# A minibinder against a bacterial N-acetyltransferase domain-containing protein

We start with a helical minibinder of 86 residues, sitting against a bacterial N-acetyltransferase domain-containing protein. Every structure and effect here is a computed prediction, and none has been confirmed by experiment.

Target sequence: MADLSKVLYASEPTLDVAEFRRVLVESGLGETRPIDDEARLKTMLDNANLVLTARLDREGKPLVGVARGVTDFSWVCYISELAVSASAQGLGIGKGLMDEAQRQLGPSVAISLISMPDAVGFYERIGMMRMPDAFWLSRKR

Starting design: MVSEKKAFRVLRAIAKLNSFEDEIEEFAKELAKKYGGLSSEEFAEKASEELLKRYPDLGGAIFKFILDFLSMSDEELEEYLEEIFN

Computed backbone of the complex, before any changes:
Amino acid sequence: MADLSKVLYASEPTLDVAEFRRVLVESGLGETRPIDDEARLKTMLDNANLVLTARLDREGKPLVGVARGVTDFSWVCYISELAVSASAQGLGIGKGLMDEAQRQLGPSVAISLISMPDAVGFYERIGMMRMPDAFWLSRKR
Amino acid sequence: MVSEKKAFRVLRAIAKLNSFEDEIEEFAKELAKKYGGLSSEEFAEKASEELLKRYPDLGGAIFKFILDFLSMSDEELEEYLEEIFN
């Protein structure tokens, strides 16, 4: 029987970079993130002011999900990563992280993100709208 | 062997966990009817395969969770769902 432990959602501004990297890799999102550059991952964590975790409520409190975003807590939040380890996908953890984000941001803050193509259905089911007038200026490295 | 009623209950649990607003209910009924009567392993394999074709964001672990839910009594499954949503 799979471990169906309760999921604990929390803000972890001091999230360990090794745990962050592991969930990025396990979720598949790591394919588009600088997982081999620990200093860069740490800079990303240090300069994000919304770092939320999903941990299983059992010994070791293993990390299974992360939402990392940048916000002014007044108008807008951009979520750069919403990552759930593949072994824990399908249990509603992505929604749990988004619900926790909404709880911490309050009703006056809009959340924006760029979805992986195969996750668009998930975001629509939890009530997010596609915004066709969004623009992205690509990183050079 | 998985009864049609148990199969439907398990697929509804999956839908509830993944925020389907009853859009999946008719699909879940179809899958439960089509694959009810199979072994737990065969049901989980076929149902997860069809679910992932239509809703790829569910992820491949859904096969394992269908199996786990099939192994629970109806009371155990209901308690699990209540814990998650409280």

The binder covers three patches. At the target's N-terminus, binder residues K64, D68, F69, M72 and Y80 gather around target A2 and L4. Along the target loop from A86 to G92, we find binder L17, N18, A61 and I62, with F65 bridging these two patches. On the target's helical surface, binder S19 rests on target K95, while binder N18, F20 and D57 meet target R125, D57 through a salt bridge.

Each design is made from, and compared with, the best sequence so far, which we call the parent sequence.

## The target loop around G90

Our first design, L17A/F65N/I84N, is expected to be a stronger binder than the start. In binder helix 4, F65 lies against target A2, L4, A88 and L91. Asparagine keeps the L91 contact and hydrogen-bonds to the backbone of target Q89 and G90, a natural role for an amide beside an exposed loop. In helix 1, the smaller A17 still touches target L91 and adds a backbone hydrogen bond with target G92. In helix 5, N84 bonds to the backbone of target V7, where isoleucine has no lasting contact.

Binder F69 and F85 also gain contact with target L91, A61 shifts from target S87 to Q89, and D57 stops packing against target F122. The new hydrogen bonds plausibly help, but we cannot divide the credit. All three substitutions enter the parent sequence.

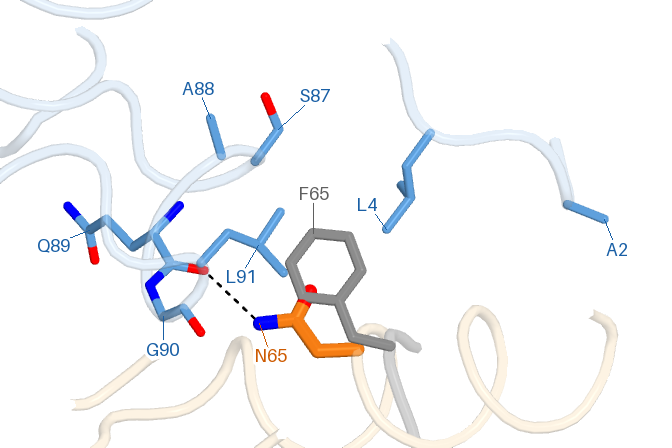
F65N beside target A2, L4 and S87 to L91, with the old side chain gray, the new one orange and target residues blue. Here and below, any dashes link polar atoms that lie close in one sampled model; the text goes by what most predictions agree on, which may be fewer bonds.

With N18Y/F69V, we expect a far weaker binder. In the parent sequence, N18 hydrogen-bonds to the backbone of target G90, and F69 spans target L4 and L91. The variant cannot be placed reliably on the target, so its contacts are unknown. Tyrosine may not reproduce the amide's bond, and valine may be too short to reach both leucines.

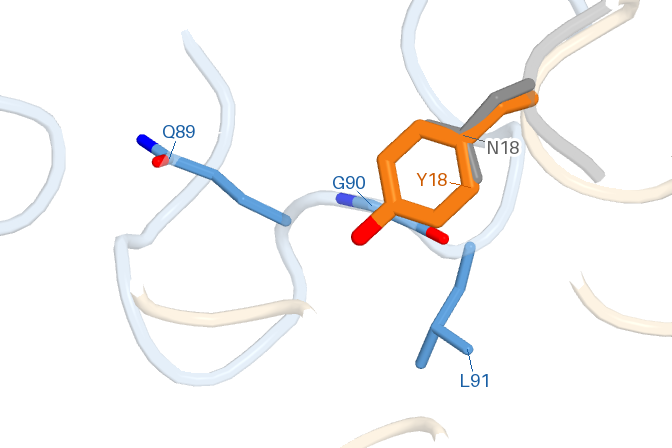
N18Y laid onto the parent sequence's pose, near target Q89, G90 and L91.

## The target's N-terminal stretch and R125

S71K/Y80M/E83V is expected to bind much more weakly. Before the change, binder S71 grazes target A2, Y80 rests on target L4, and E83 lies against target K6. No trustworthy arrangement emerges afterwards. Losing an aromatic ring beside a leucine could matter, as could losing an acid near a lysine.

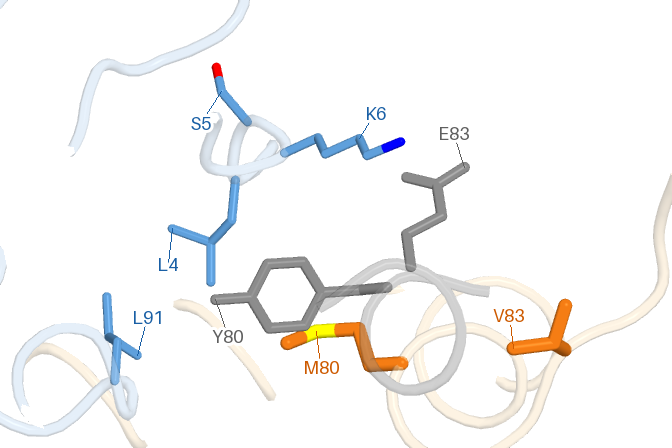
E83V and Y80M overlaid on the parent sequence's pose, with target L4, S5, K6 and L91.

Next comes S19I/D68F, predicted to be a far weaker binder. Binder S19, in the loop after helix 1, contacts target R125, while D68 only brushes target M1, A2 and L4. Both become bulkier and hydrophobic, so crowding is possible, but the complex is too uncertain to show it.

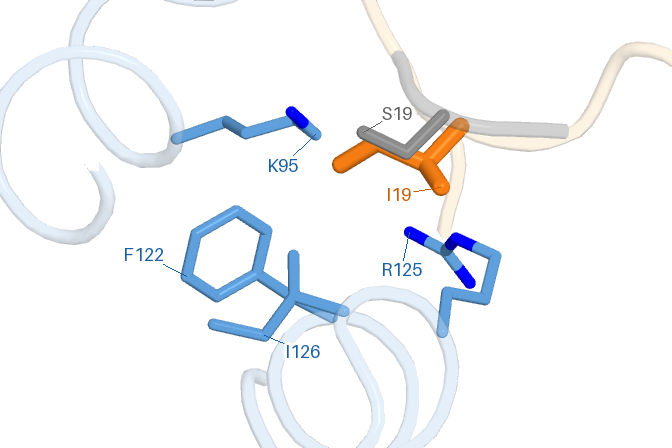
S19I among target K95, F122, R125 and I126.

For F69H/N84S, the expectation is much weaker binding. Histidine puts a polar ring where binder F69 meets target L4 and L91, and serine shortens the side chain that reaches the backbone of target V7. Either could be costly, and we have no dependable structure to decide between them.

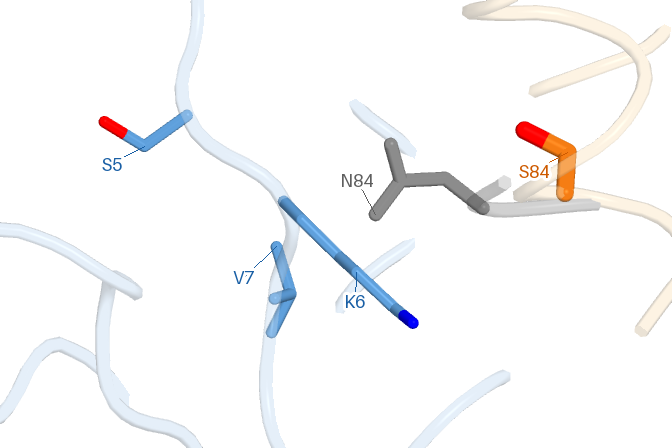
N84S placed on the parent sequence's pose, beside target S5, K6 and V7.

N18D/S19A/M72P also gives a far weaker predicted binder. Its placement is unresolved, so we reason from the parent sequence. Aspartate cannot donate a side-chain hydrogen bond to target G90 as N18 can. Alanine removes a hydroxyl near target R125, and proline replaces the flexible methionine that reaches target L4 from a binder loop.

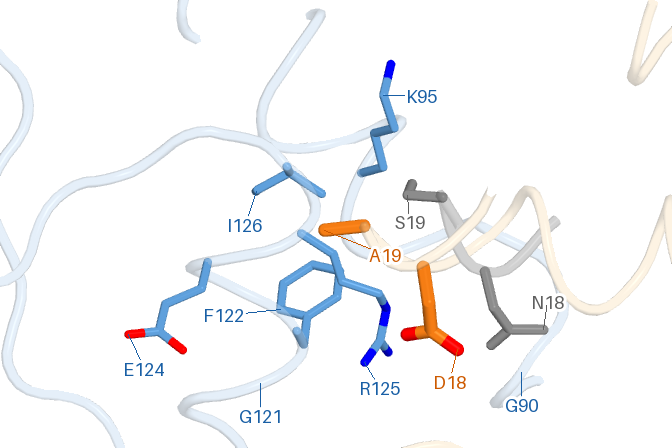
N18D and S19A superimposed on the parent sequence's pose, near target G90, K95 and R125.

## Around target L91 and L4

Take A17L/S19V/Y80I: it is expected to be a much weaker binder. Restoring leucine at binder position 17 might disturb the backbone bond to target G92. The other substitutions put branched side chains where S19 meets target R125 and Y80 meets target L4. With no reliable complex, the cause stays open.

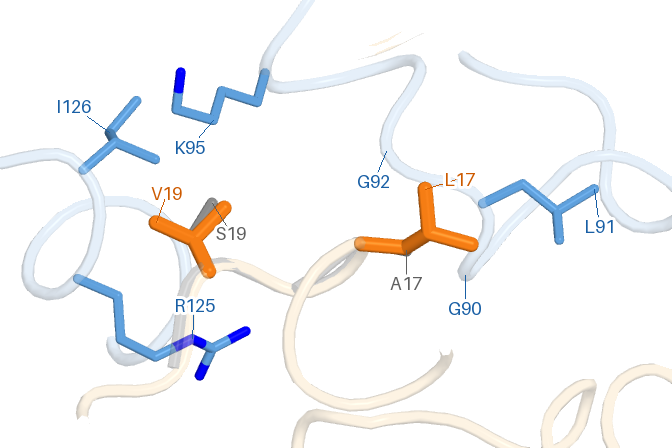
A17L and S19V with target G90 to G92, K95 and R125.

The pair A61H/Y80D is predicted to bind far more weakly. Binder A61 sits against target Q89, where histidine may not fit, and aspartate at position 80 would bring a charge to the hydrophobic target L4. Both are inferences, since the variant finds no convincing position.

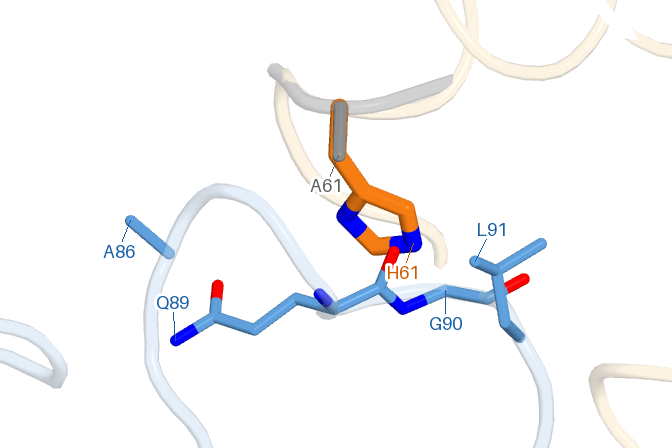
A61H laid over the parent sequence's pose, beside target A86 and Q89 to L91.

From S19G/N84I we again expect a much weaker binder. Glycine removes the side chain touching target R125, and isoleucine removes the amide bonded to target V7. The resulting contacts cannot be read with confidence, and neither substitution can be blamed alone.

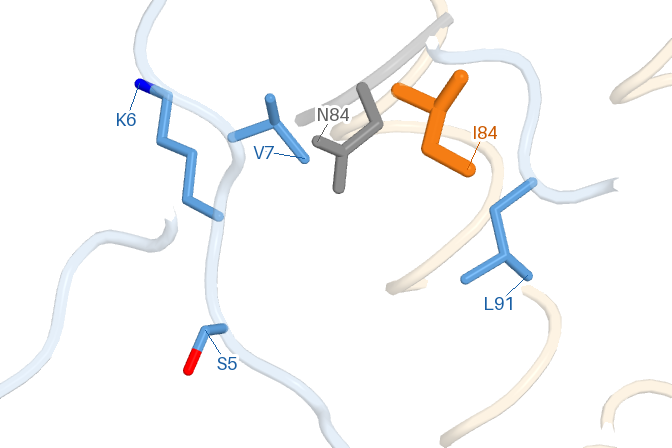
N84I near target S5, K6, V7 and L91.

Now consider Y80M by itself, which is expected to be a far weaker binder. Tyrosine lies against target L4, and with methionine the binder has no well-defined place on the target. Methionine is hydrophobic too, which suggests that this position needs something more, perhaps the broad, rigid face of a ring.

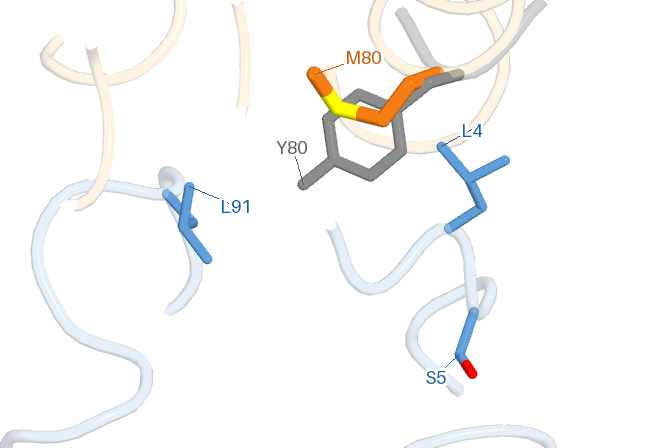
Y80M beside target L4, S5 and L91.

## Binder helix 4 and its neighbours

G60P/I62V is expected to be a stronger binder, and it becomes the parent sequence. Neither position has a steady contact with the target immediately before or after the change, so contacts do not explain the gain. Proline near the start of a helix can restrict the backbone and might steady helix 4, but its effect is not separated from valine's.

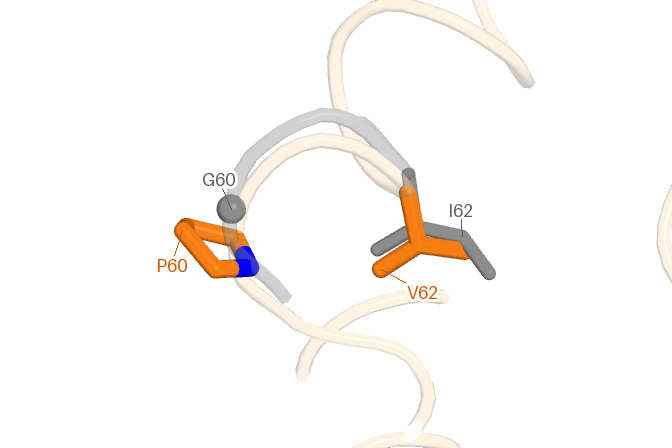
G60P and I62V, with no target residue close enough to be drawn.

Adding D57P/S71G/N84R makes for a much weaker predicted binder. Proline cannot keep the salt bridge from binder D57 to target R125. Glycine may loosen helix 4 near target A2, and arginine replaces the amide bonded to target V7. The predicted complex is too doubtful to tell us which matters.

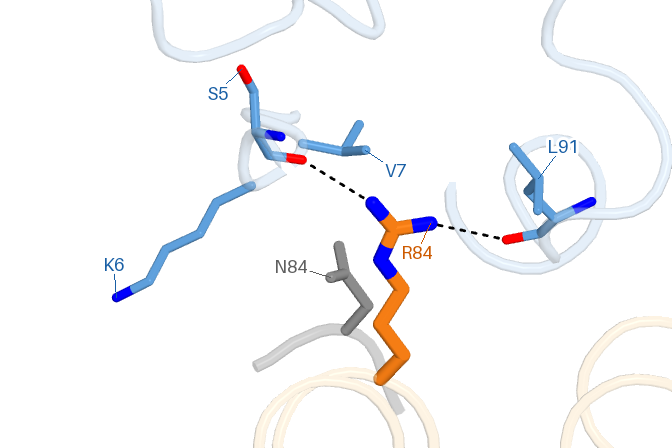
N84R with target S5, K6, V7 and L91.

With A61G alone, we expect a weaker binder. The alanine's methyl group rests against target Q89, whereas glycine holds no lasting contact. The cost may come from that lost packing or from a more flexible helix, and the parent sequence keeps alanine.

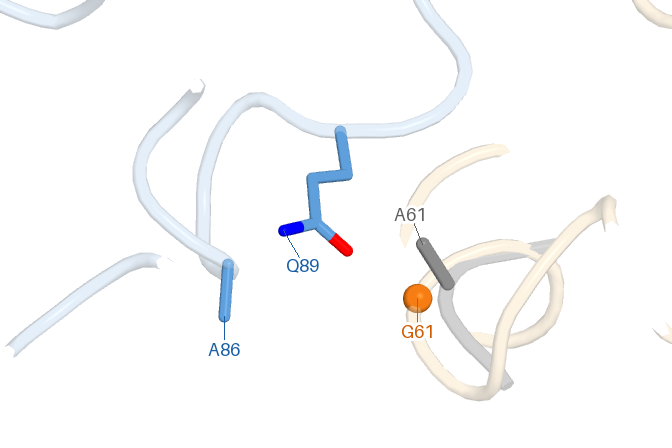
A61G next to target A86 and Q89.

D68E/Y80W/E83R leaves predicted binding about the same. Binder D68 contacts target A2 and L4, while E68 contacts target M1 and A2 and bonds to the A2 backbone. W80 keeps target L4 and also reaches target L91, which binder F85 releases. Position 83 trades packing against target K6 for a hydrogen bond to the backbone of target L4.

Gains and losses may cancel, and the result fits a preference for an aromatic ring at position 80. These substitutions are not carried forward.

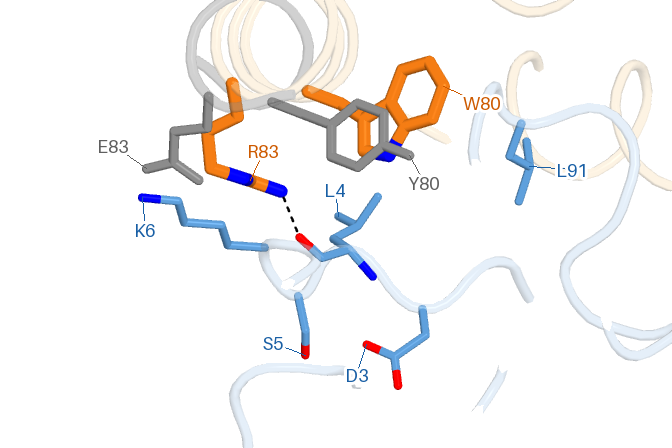
Y80W and E83R beside target D3 to K6 and L91.

For D68A/F85Y, the prediction is a stronger binder. Alanine keeps the aspartate's contacts with target A2 and L4 and adds target M1, plausibly a better match for these nonpolar residues. Binder F85 touches target L91 and G92; tyrosine stays against L91 and hydrogen-bonds to its backbone.

Meanwhile, binder E83 leaves target K6 and N84 loses its bond to target V7, so those contacts appear dispensable here. Either substitution could supply the gain, and both join the parent sequence.

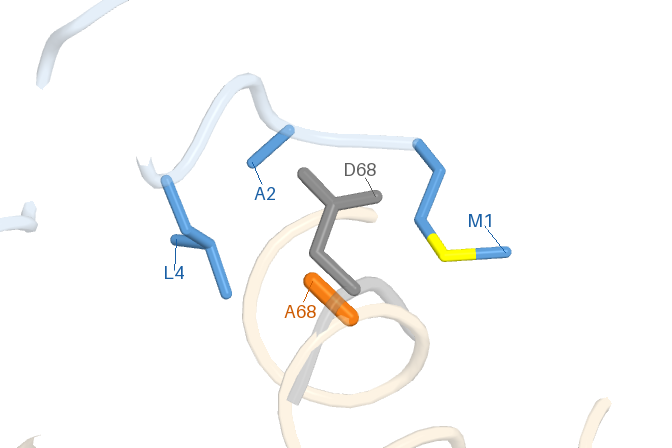
D68A against target M1, A2 and L4.

## The two ends of the interface

S19G on its own is expected to be a far weaker binder. Serine lightly touches target K95, R125 and I126, and glycine only grazes R125. Elsewhere, binder A68 loses target A2, although D57 gains target G121 and N84 regains its bond to target V7. These modest shifts hardly explain so large an effect. Perhaps glycine loosens the loop between binder N18 and F20.

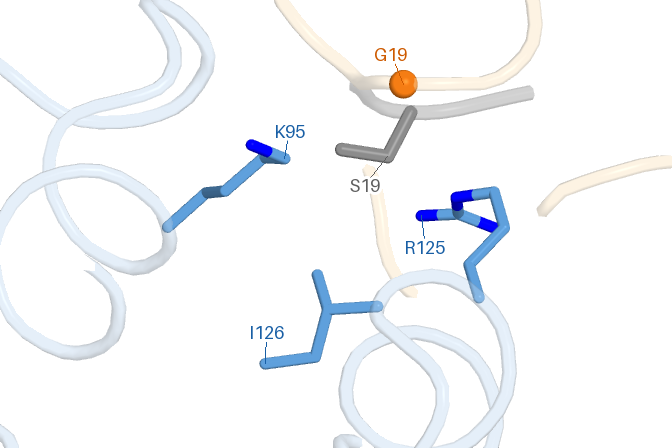
S19G near target K95, R125 and I126.

Much weaker binding is also predicted for L67F/A68I/Y80V. Binder position 67 loses its faint contact with target M1, position 68 loses its hold on target M1, A2 and L4, and V80 scarcely reaches that leucine. Binder K64 stops packing against target S87, while D57 gains a bond to the backbone of target G121. Extra bulk on helix 4, together with the missing ring, may spoil the seat for the target's N-terminus.

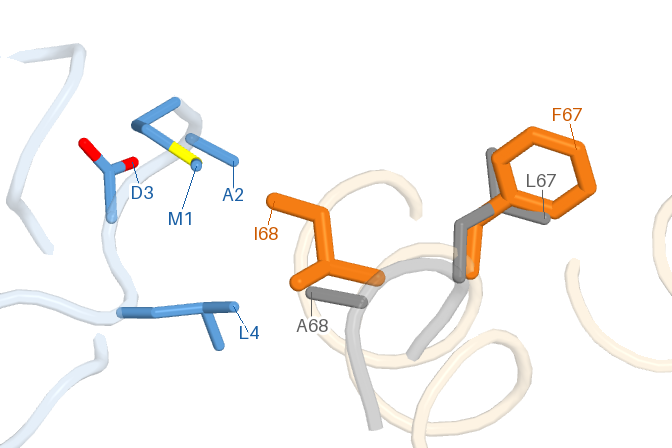
A68I and L67F with target M1 to L4.

We turn to N18R/F20Y/K64R, expected to be a far weaker binder. In the parent sequence, N18 and K64 bond to the backbone of target G90 and S87 respectively, and F20 lies against target R125. Each replacement is larger and could upset that geometry, though we get no credible arrangement to inspect.

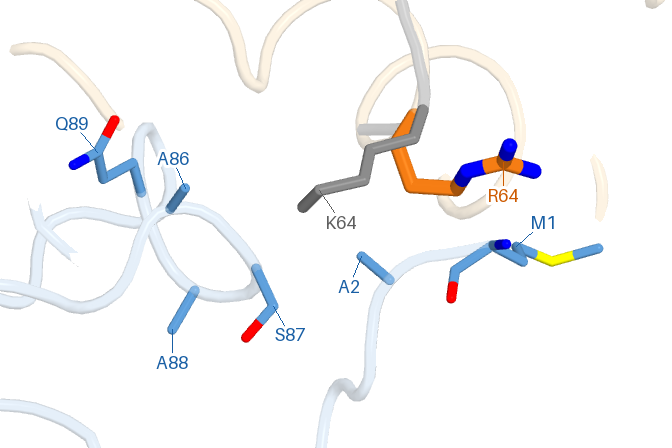
K64R set onto the parent sequence's pose, near target M1, A2 and A86 to Q89.

M72L is expected to be a stronger binder, and we keep it. Both side chains rest on target L4, and the only contact change is elsewhere, where binder D57 loses a hydrogen bond to the backbone of target F122. That does not explain the gain, but the less flexible leucine may fit more snugly against L4.

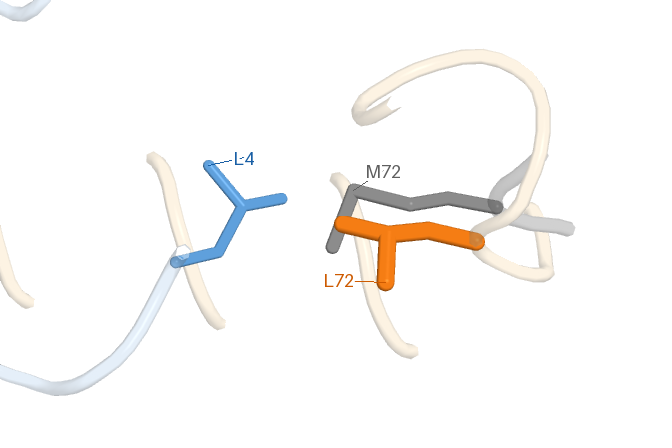
M72L beside target L4.

## The whole interface

The best design carries L17A/G60P/I62V/F65N/D68A/M72L/I84N/F85Y and is expected to be a far stronger binder than the start, with a confidently predicted interface.

Final design: MVSEKKAFRVLRAIAKANSFEDEIEEFAKELAKKYGGLSSEEFAEKASEELLKRYPDLGPAVFKNILAFLSLSDEELEEYLEENYN

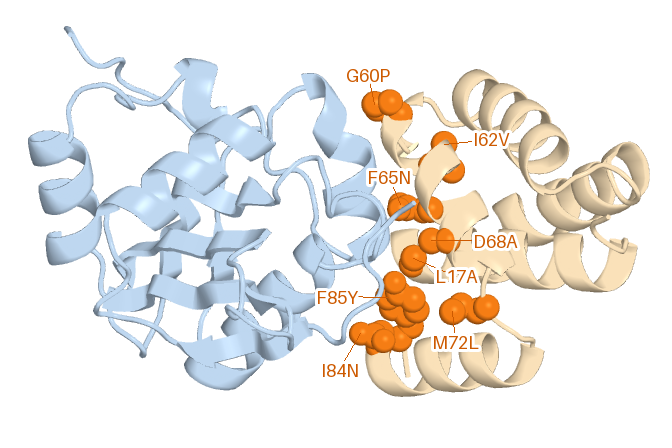
The whole final complex, with the target pale blue, the binder pale orange and side chains that differ from the start as orange spheres.

So what does this target want? Around target L4, the predictions favor a nonpolar cradle of binder A68, F69, L72 and Y80. Single substitutions support leucine over methionine at 72 and tyrosine over methionine at 80, where tryptophan is tolerated in combination.

Along the target loop, they favor hydrogen bonds to the backbone, supplied by binder N18, K64, N65 and Y85 and by the backbone of A17. Small alanines at 17 and 61 fit against target L91 and Q89, while the rings of binder F69 and Y85 cover L91. At target R125, the favored design keeps the acid of binder D57, the ring of F20 and the backbone bond from N18, with serine at 19. Away from the contacts, binder P60 and V62 are favored as a pair.

The predictions argue most directly against glycine at binder positions 19 and 61 and methionine at 80. Less directly, because those substitutions come in groups, they discourage other nonaromatic residues at 80, bulky hydrophobic side chains at 19 or 68, and replacing N18, D57 or F69.